Side-chain swaps in a minibinder against a SUI1 domain-containing protein

The starting design is a 66-residue, three-helix minibinder that rests its first and third helices against a SUI1 domain-containing protein from Opisthokonta.

Target sequence: MFPSNDVKEDQNILHVRICQQPSRRFLTVVEGIPEENCPMISETLKRKLACRGTHIKNKKTVEFSGDHSYNIKEMLQTLMPGYQIIIHGKK

Starting binder sequence: SALLEAIKIRISDMAVPLIGEYEDLMDEGASKGAIQRIKDKMATFLKNNRQYLNSNMISKIEMYIA

The predicted pose of the binder on its target:
């Protein structure tokens, strides 16, 4: 029994969530980034979004200061071609 | 133009920590003097480097130094 190529394609999804800090700022959280790509995503999008970005080590996650739900999808599609990008929660 | 792109990357990498420093100082409630010093740094940085920065970066710096 051997897995098909479907396993790789099913795992190519990034989840974007907007979290509101209790008293202050929004945070844009991107989950599902392969760990080896997290530094590149963090450093590149810091520049494009003009914000702080933090790689949450071993969580396949990068967090960006601010609410970037409006423009981050296209940037992620460019940096991670073939990935599906899902923006959650916020309208 | 590979050289120009490398310059844009380096300049943008210098801008991010300035923006972050301003944001941190504002969140901490830092003194007016400390806030003014980072505003002056960003203003000088913008004057010297505007041509290498993307529009998001320019707009944020302009908003912070206003």
């Amino acid at each position: 029994m051997f897995p098909s190529n479907d396993v790789k394609e099913d795992q190519n999804i990034l989840h974007v969530r907007i979290c509101q800090q209790p008293s202050r700022r929004f945070l844009t959280v991107v989950e599902g980034i392969p760990e080896e790509n997290c530094p590149m995503i963090s450093e590149t999008l810091k520049r494009k979004l003009a914000c702080r970005g933090t790689h949450i080590k071993n969580k396949k996650t990068v967090e960006f200061s601010g609410d970037h739900s409006y423009n981050i999808k296209e940037m992620l599609q460019t940096l991670m071609p073939g990935y599906q990008i899902i923006i959650h929660g916020k309208k | 133009s590979a050289l120009l792109e490398a310059i844009k990357i380096r300049i943008s990498d210098m801008a991010v920590p300035l923006i972050g420093e301003y944001e941190d100082l504002m969140d901490e409630g830092a003194s007016k003097g400390a806030i003014q010093r980072i505003k002056d740094k960003m203003a000088t940085f913008l004057k010297n480097n505007r041509q290498y920065l993307n529009s998001n970066m320019i707009s944020k710096i302009e908003m912070y130094i206003a």

The target site is rich in positive charge, with Lys46, Arg47 and Lys48 on a helix, Arg25 on a strand, and a loop carrying Ala50, Cys51 and Arg52. Along binder helix 1, Ser12 and Asp13 meet target Arg47, Val16 leans on target Lys46, and Glu23, Asp24 and Asp27 form salt bridges with target Arg25, Arg52 or both. Binder Asn54, Asn56 and Lys60 hydrogen-bond to the target backbone.

Every structure and every effect on binding here comes from computational prediction, not measurement. Each variant is compared with its parent, the best design so far.

Variant 1, p.Gly20Thr + p.Met57Ile, is predicted to make the binder superior to the parent at binding the target. In helix 1, Thr20 packs against target Arg52, which glycine only grazes. In helix 3, Ile57 keeps methionine's contact with target Ala50 but not with Arg47. Elsewhere, binder Asp24 gains a salt bridge to target Arg25, and binder Lys60 stops packing against target Ala50. Neither swap can be credited separately, and both carry forward.

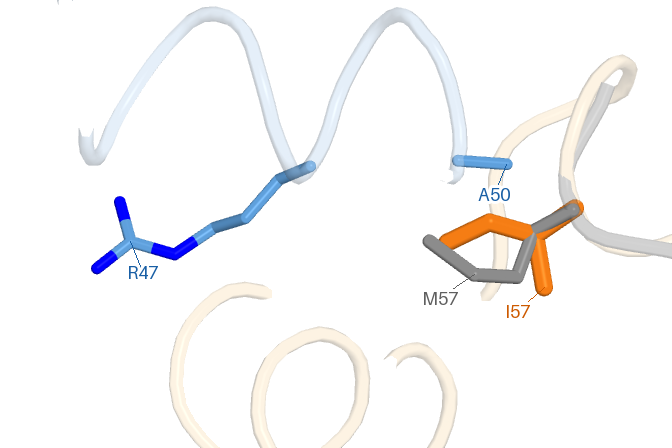
Binder p.Met57Ile beside target Arg47 and Ala50, with the old side chain gray, the new one orange and target residues blue. Only one of the repeated predictions is pictured each time, with dashes for its possible hydrogen bonds; the discussion ignores those that don't recur across predictions.

With p.Asp24Ile, variant 2, predicted affinity falls sharply. In the parent, Asp24 of helix 1 pairs with both Arg25 and Arg52 of the target, whereas the variant cannot be placed reliably. A hydrocarbon side chain probably leaves the two arginines without a polar partner. The parent stays.

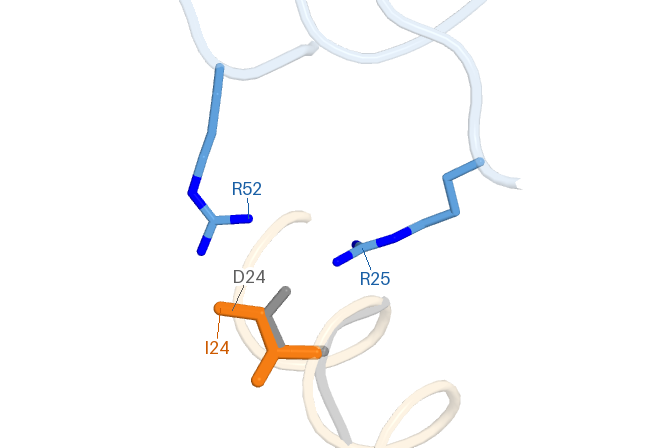
Binder p.Asp24Ile, laid onto the parent's pose, with target Arg25 and Arg52.

Variant 3 has p.Asp13Ser in helix 1 and is expected to be a far poorer binder than the parent. Asp13 forms a salt bridge with target Arg47, although it also lies near the like-charged target Glu43. Serine gives no dependable pose, perhaps because it is too short to engage the arginine. The swap is dropped.

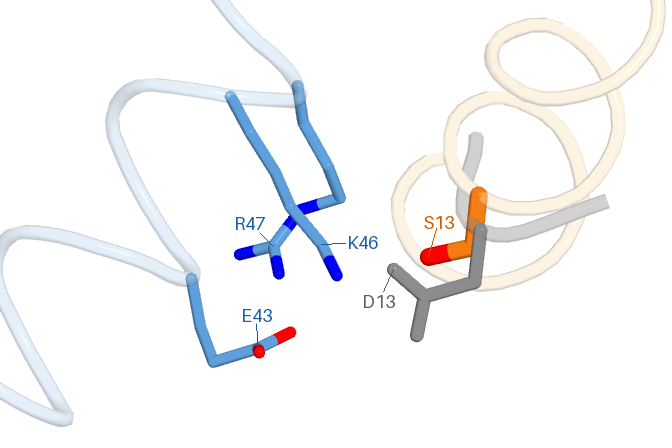
Binder p.Asp13Ser with target Glu43, Lys46 and Arg47.

Carrying p.Ser12Thr + p.Asn56Ala, variant 4 is modelled to bind much worse than the parent. Thr12 rests on target Arg47 as serine does, but Ala56 in helix 3 loses asparagine's hydrogen bond to the backbone of target Lys48 and only brushes the surface. Binder Glu23 gains a salt bridge to target Arg25, and binder Lys60 regains packing on target Ala50. The lost hydrogen bond is a plausible cause, though it is not tested alone. Neither swap is kept.

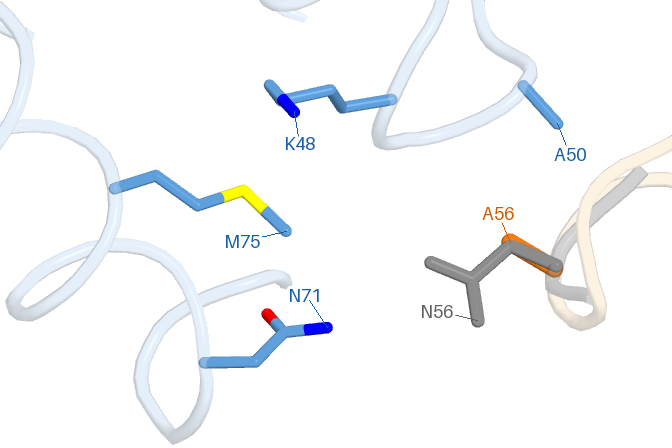
Binder p.Asn56Ala with target Lys48, Ala50, Asn71 and Met75.

Variant 5, p.Asp27His, gives a better binder in the prediction. This helix 1 position gives up its salt bridge with target Arg25 but still lies against that arginine, and now reaches target Ser23 too. Binder Thr20 also picks up target Cys51. The broader fit of the flat ring seems to outweigh the lost charge pair, and this becomes the parent.

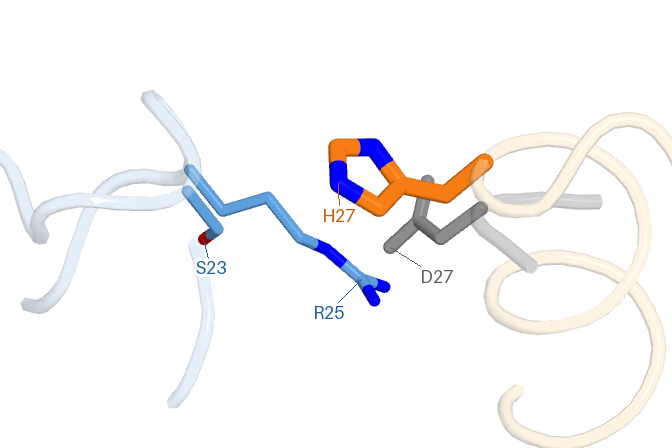
Binder p.Asp27His with target Ser23 and Arg25.

In computed binding, p.Phe45His makes variant 6 superior to the parent. Position 45 is in helix 2, and neither side chain holds a steady contact with the target, so direct contacts do not explain the gain. Binder Val16 newly touches target Ala50, which might reflect a small shift in the helical bundle. The swap carries forward.

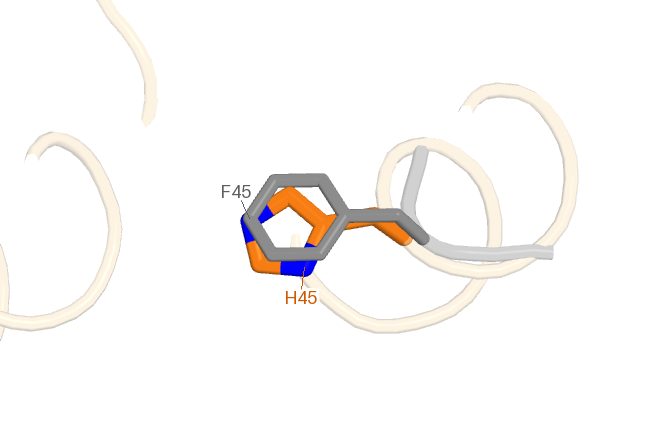
Binder p.Phe45His, with no target residue near enough to draw.

With p.Glu23Ile, variant 7, expected affinity drops steeply, and no trustworthy pose emerges. In the parent, Glu23 of helix 1 only skims target Arg25, too little to account for the loss. Its charge may complement the basic site from a distance, or glutamate may support the helix better than a beta-branched residue does. Glu23 stays.

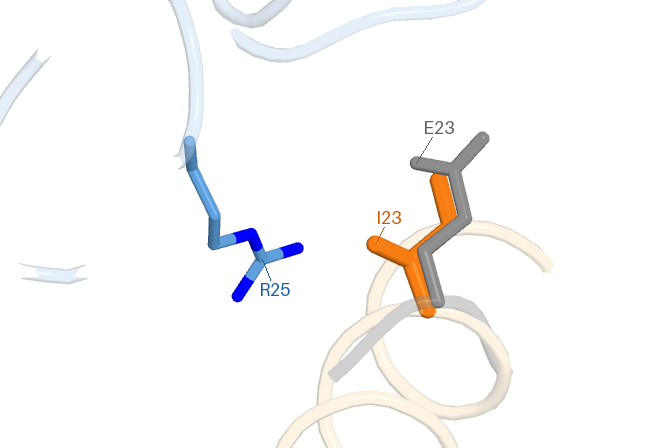
Binder p.Glu23Ile, overlaid on the parent's pose, with target Arg25.

Variant 8, p.Asp13Asn + p.Glu23Gly, is predicted to be a much poorer binder than the parent. The pair removes two negative charges from helix 1, one paired with target Arg47 and one near target Arg25, and the binder's placement becomes uncertain. Glycine also tends to loosen helices, but this variant alone cannot divide the blame. The parent is unchanged.

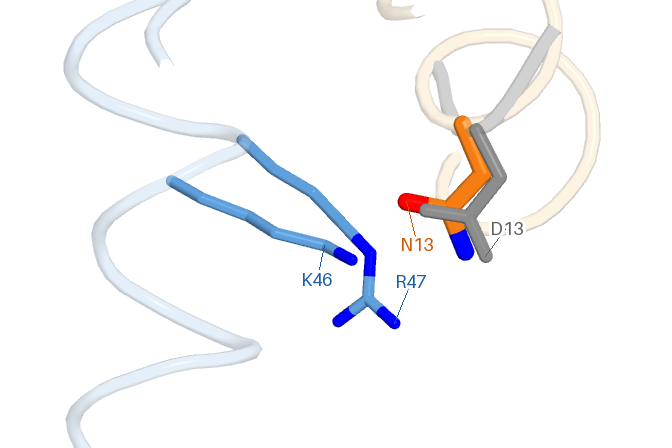
Binder p.Asp13Asn, laid onto the parent's pose, with target Lys46 and Arg47.

Carrying p.His27Asp, variant 9 is computed to bind worse than the parent. The reversal restores the salt bridge to target Arg25 and gives up the contact with target Ser23. This agrees with variant 5 and suggests that covering both residues is worth more here than pairing charges. His27 stays.

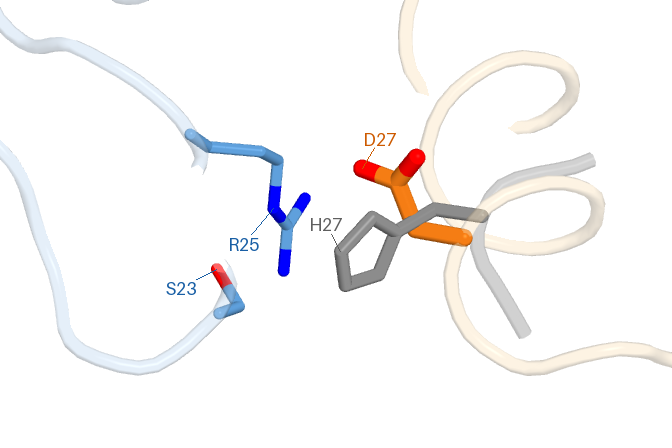
Binder p.His27Asp with target Ser23 and Arg25.

Variant 10, p.Ile57Glu, is modelled as a far worse binder. Ile57 of helix 3 sits against the methyl group of target Ala50, and with glutamate the binder finds no settled position. Burying a carboxylate at a nonpolar contact is probably costly, even on a positively charged target. The swap is discarded.

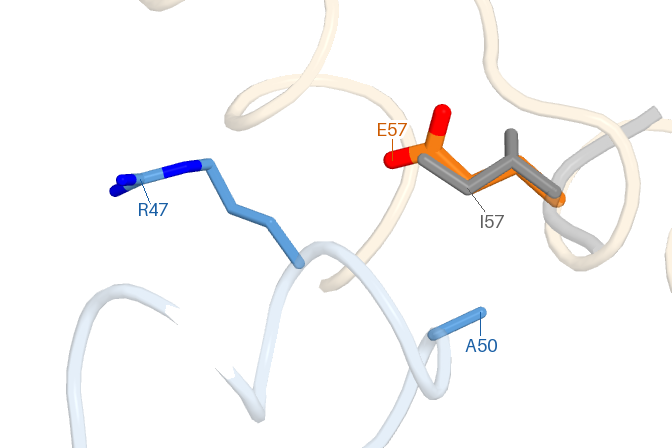
Binder p.Ile57Glu with target Arg47 and Ala50.

In predicted binding, p.Asp13Phe leaves variant 11 far inferior to the parent. Asp13 both packs against target Arg47 and pairs with its charge, while the phenylalanine variant has no reliable pose. A large nonpolar ring may fit poorly among the charged side chains of the target helix. The parent stands.

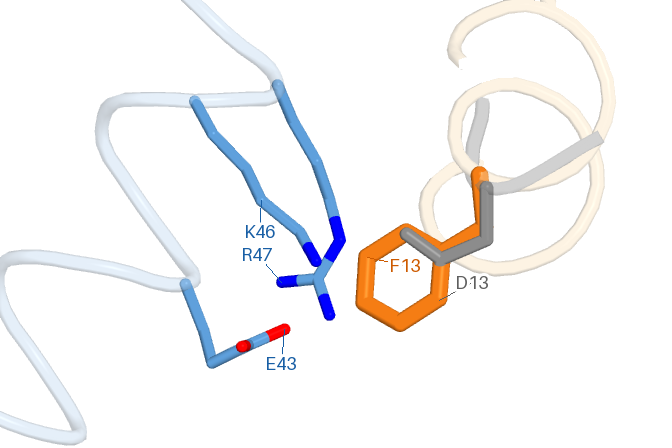
Binder p.Asp13Phe, overlaid on the parent's pose, with target Glu43, Lys46 and Arg47.

With p.Asp13Asn alone, variant 12, computed affinity stays about where it was. Asparagine keeps the packing against target Arg47, losing both the salt bridge and the repulsion from target Glu43. Those effects may cancel, or size and polarity may matter more here than charge. The result also points to p.Glu23Gly, alone or in combination, as the trouble in variant 8. The parent keeps Asp13.

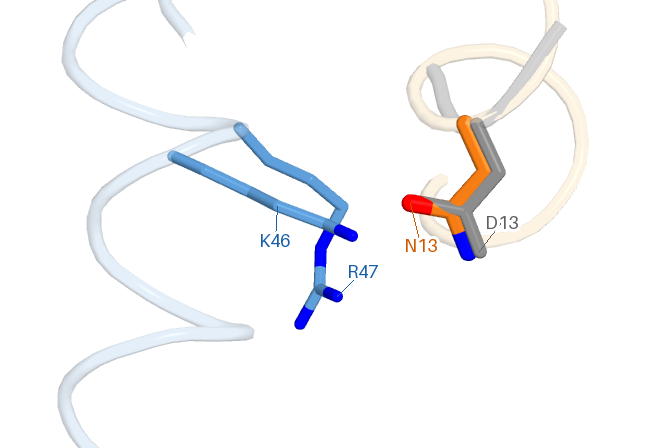
Binder p.Asp13Asn with target Lys46 and Arg47.

Variant 13, p.Asp13His + p.Lys60Ile, is expected to be a far poorer binder than the parent. It replaces the acid paired with target Arg47 and the helix 3 lysine that hydrogen-bonds to the backbone of target Ala50, and no convincing pose remains. Histidine may be too bulky, and an isoleucine side chain cannot donate a hydrogen bond, so either could be responsible. Both are dropped.

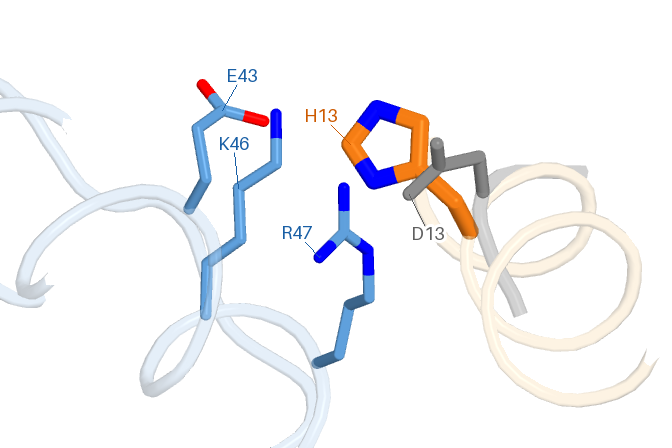
Binder p.Asp13His, laid onto the parent's pose, with target Glu43, Lys46 and Arg47.

Carrying p.Thr20Ile + p.Asp24Thr, variant 14 is predicted to bind much worse than the parent. Ile20 still meets target Arg52, but both it and binder Val16 lose touch with target Cys51. Thr24 offers a hydrogen bond to target Arg52 in place of salt bridges to Arg25 and Arg52. Losing the acid fits variant 2, though the reduced packing on the loop may contribute. Neither swap is kept.

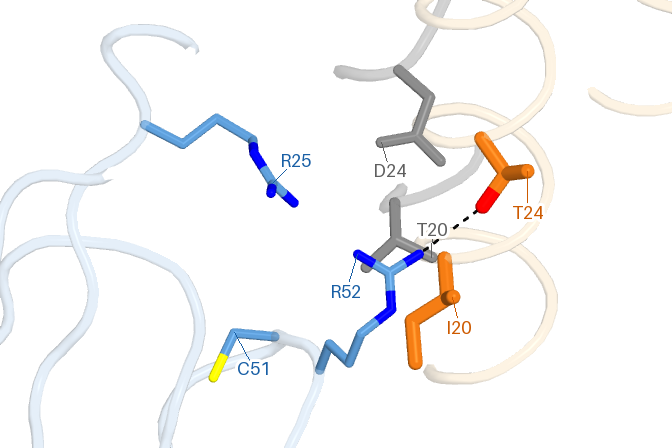
Binder p.Thr20Ile + p.Asp24Thr with target Arg25, Cys51 and Arg52.

Variant 15, p.Val16Gln, is computed to be a far worse binder. Val16 of helix 1 nestles against target Ala50 and Cys51, a small nonpolar patch amid the charges. With glutamine the pose is uncertain, plausibly because a longer, polar side chain suits neither the space nor its chemistry. Val16 stays.

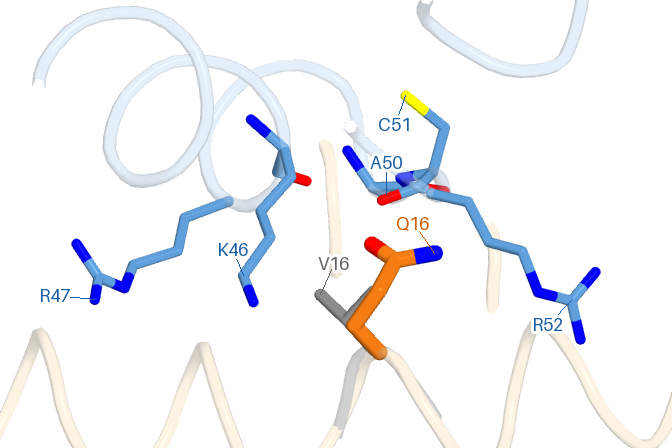
Binder p.Val16Gln, overlaid on the parent's pose, with target Lys46, Arg47, Ala50, Cys51 and Arg52.

In modelled binding, p.His27Gln makes variant 16 far inferior to the parent. Glutamine forms a hydrogen bond to the backbone of target Ser23 but loses histidine's packing on target Ser23 and Arg25. Histidine and aspartate both engage that arginine, which may be why both fare better. The swap is dropped.

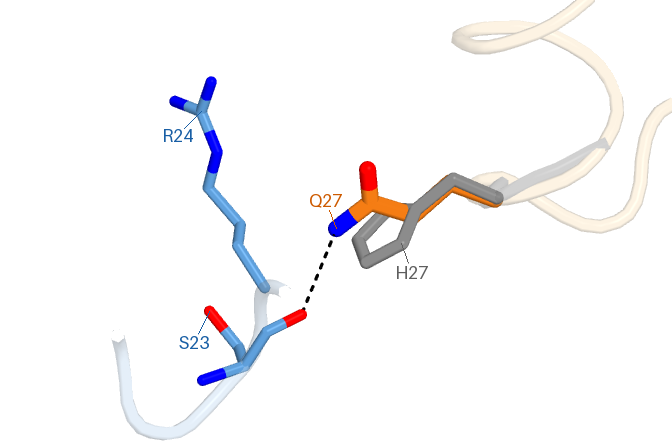
Binder p.His27Gln, with the parent laid onto the new pose, beside target Ser23 and Arg24.

The best design overall is variant 6, which carries p.Gly20Thr + p.Asp27His + p.Phe45His + p.Met57Ile. It is predicted to bind far better than the starting design, and its interface is modelled with confidence.

Final binder sequence: SALLEAIKIRISDMAVPLITEYEDLMHEGASKGAIQRIKDKMATHLKNNRQYLNSNIISKIEMYIA

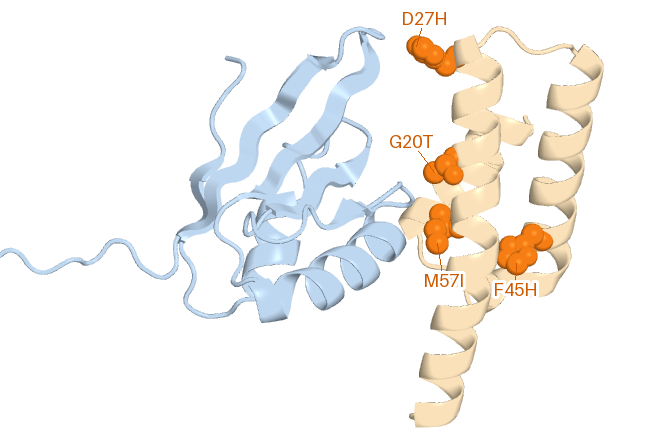
The final complex, with the target pale blue, the binder pale orange and side chains that differ from the start as orange spheres.

The predictions favor a binder whose first helix sets polar residues against the target's arginines and compact ones against its loop. Binder position 13 suits aspartate or the similarly sized asparagine, which meets target Arg47 alongside binder Ile9 and Ser12. Position 16 suits a small hydrophobe on target Ala50 and Cys51, and threonine at 20 spans target Cys51 and Arg52. Position 24 favors an acid between target Arg25 and Arg52, and position 27 a histidine ring across target Ser23 and Arg25.

Beyond that helix, the favored design keeps nonpolar Ile57 on target Ala50, and uses Asn54, Asn56 and Lys60 to hydrogen-bond to the target backbone at Arg47, Lys48 and Ala50, although none of those three is tested alone. Binder Glu23 and His45 are also preferred, despite little or no direct contact. The predictions argue against serine or a bulky ring at 13, long polar side chains at 16 or 57, glutamine at 27, and removing the acids at 23 or 24. Even on this basic surface, negative charge is expected to help only where it suits the local packing.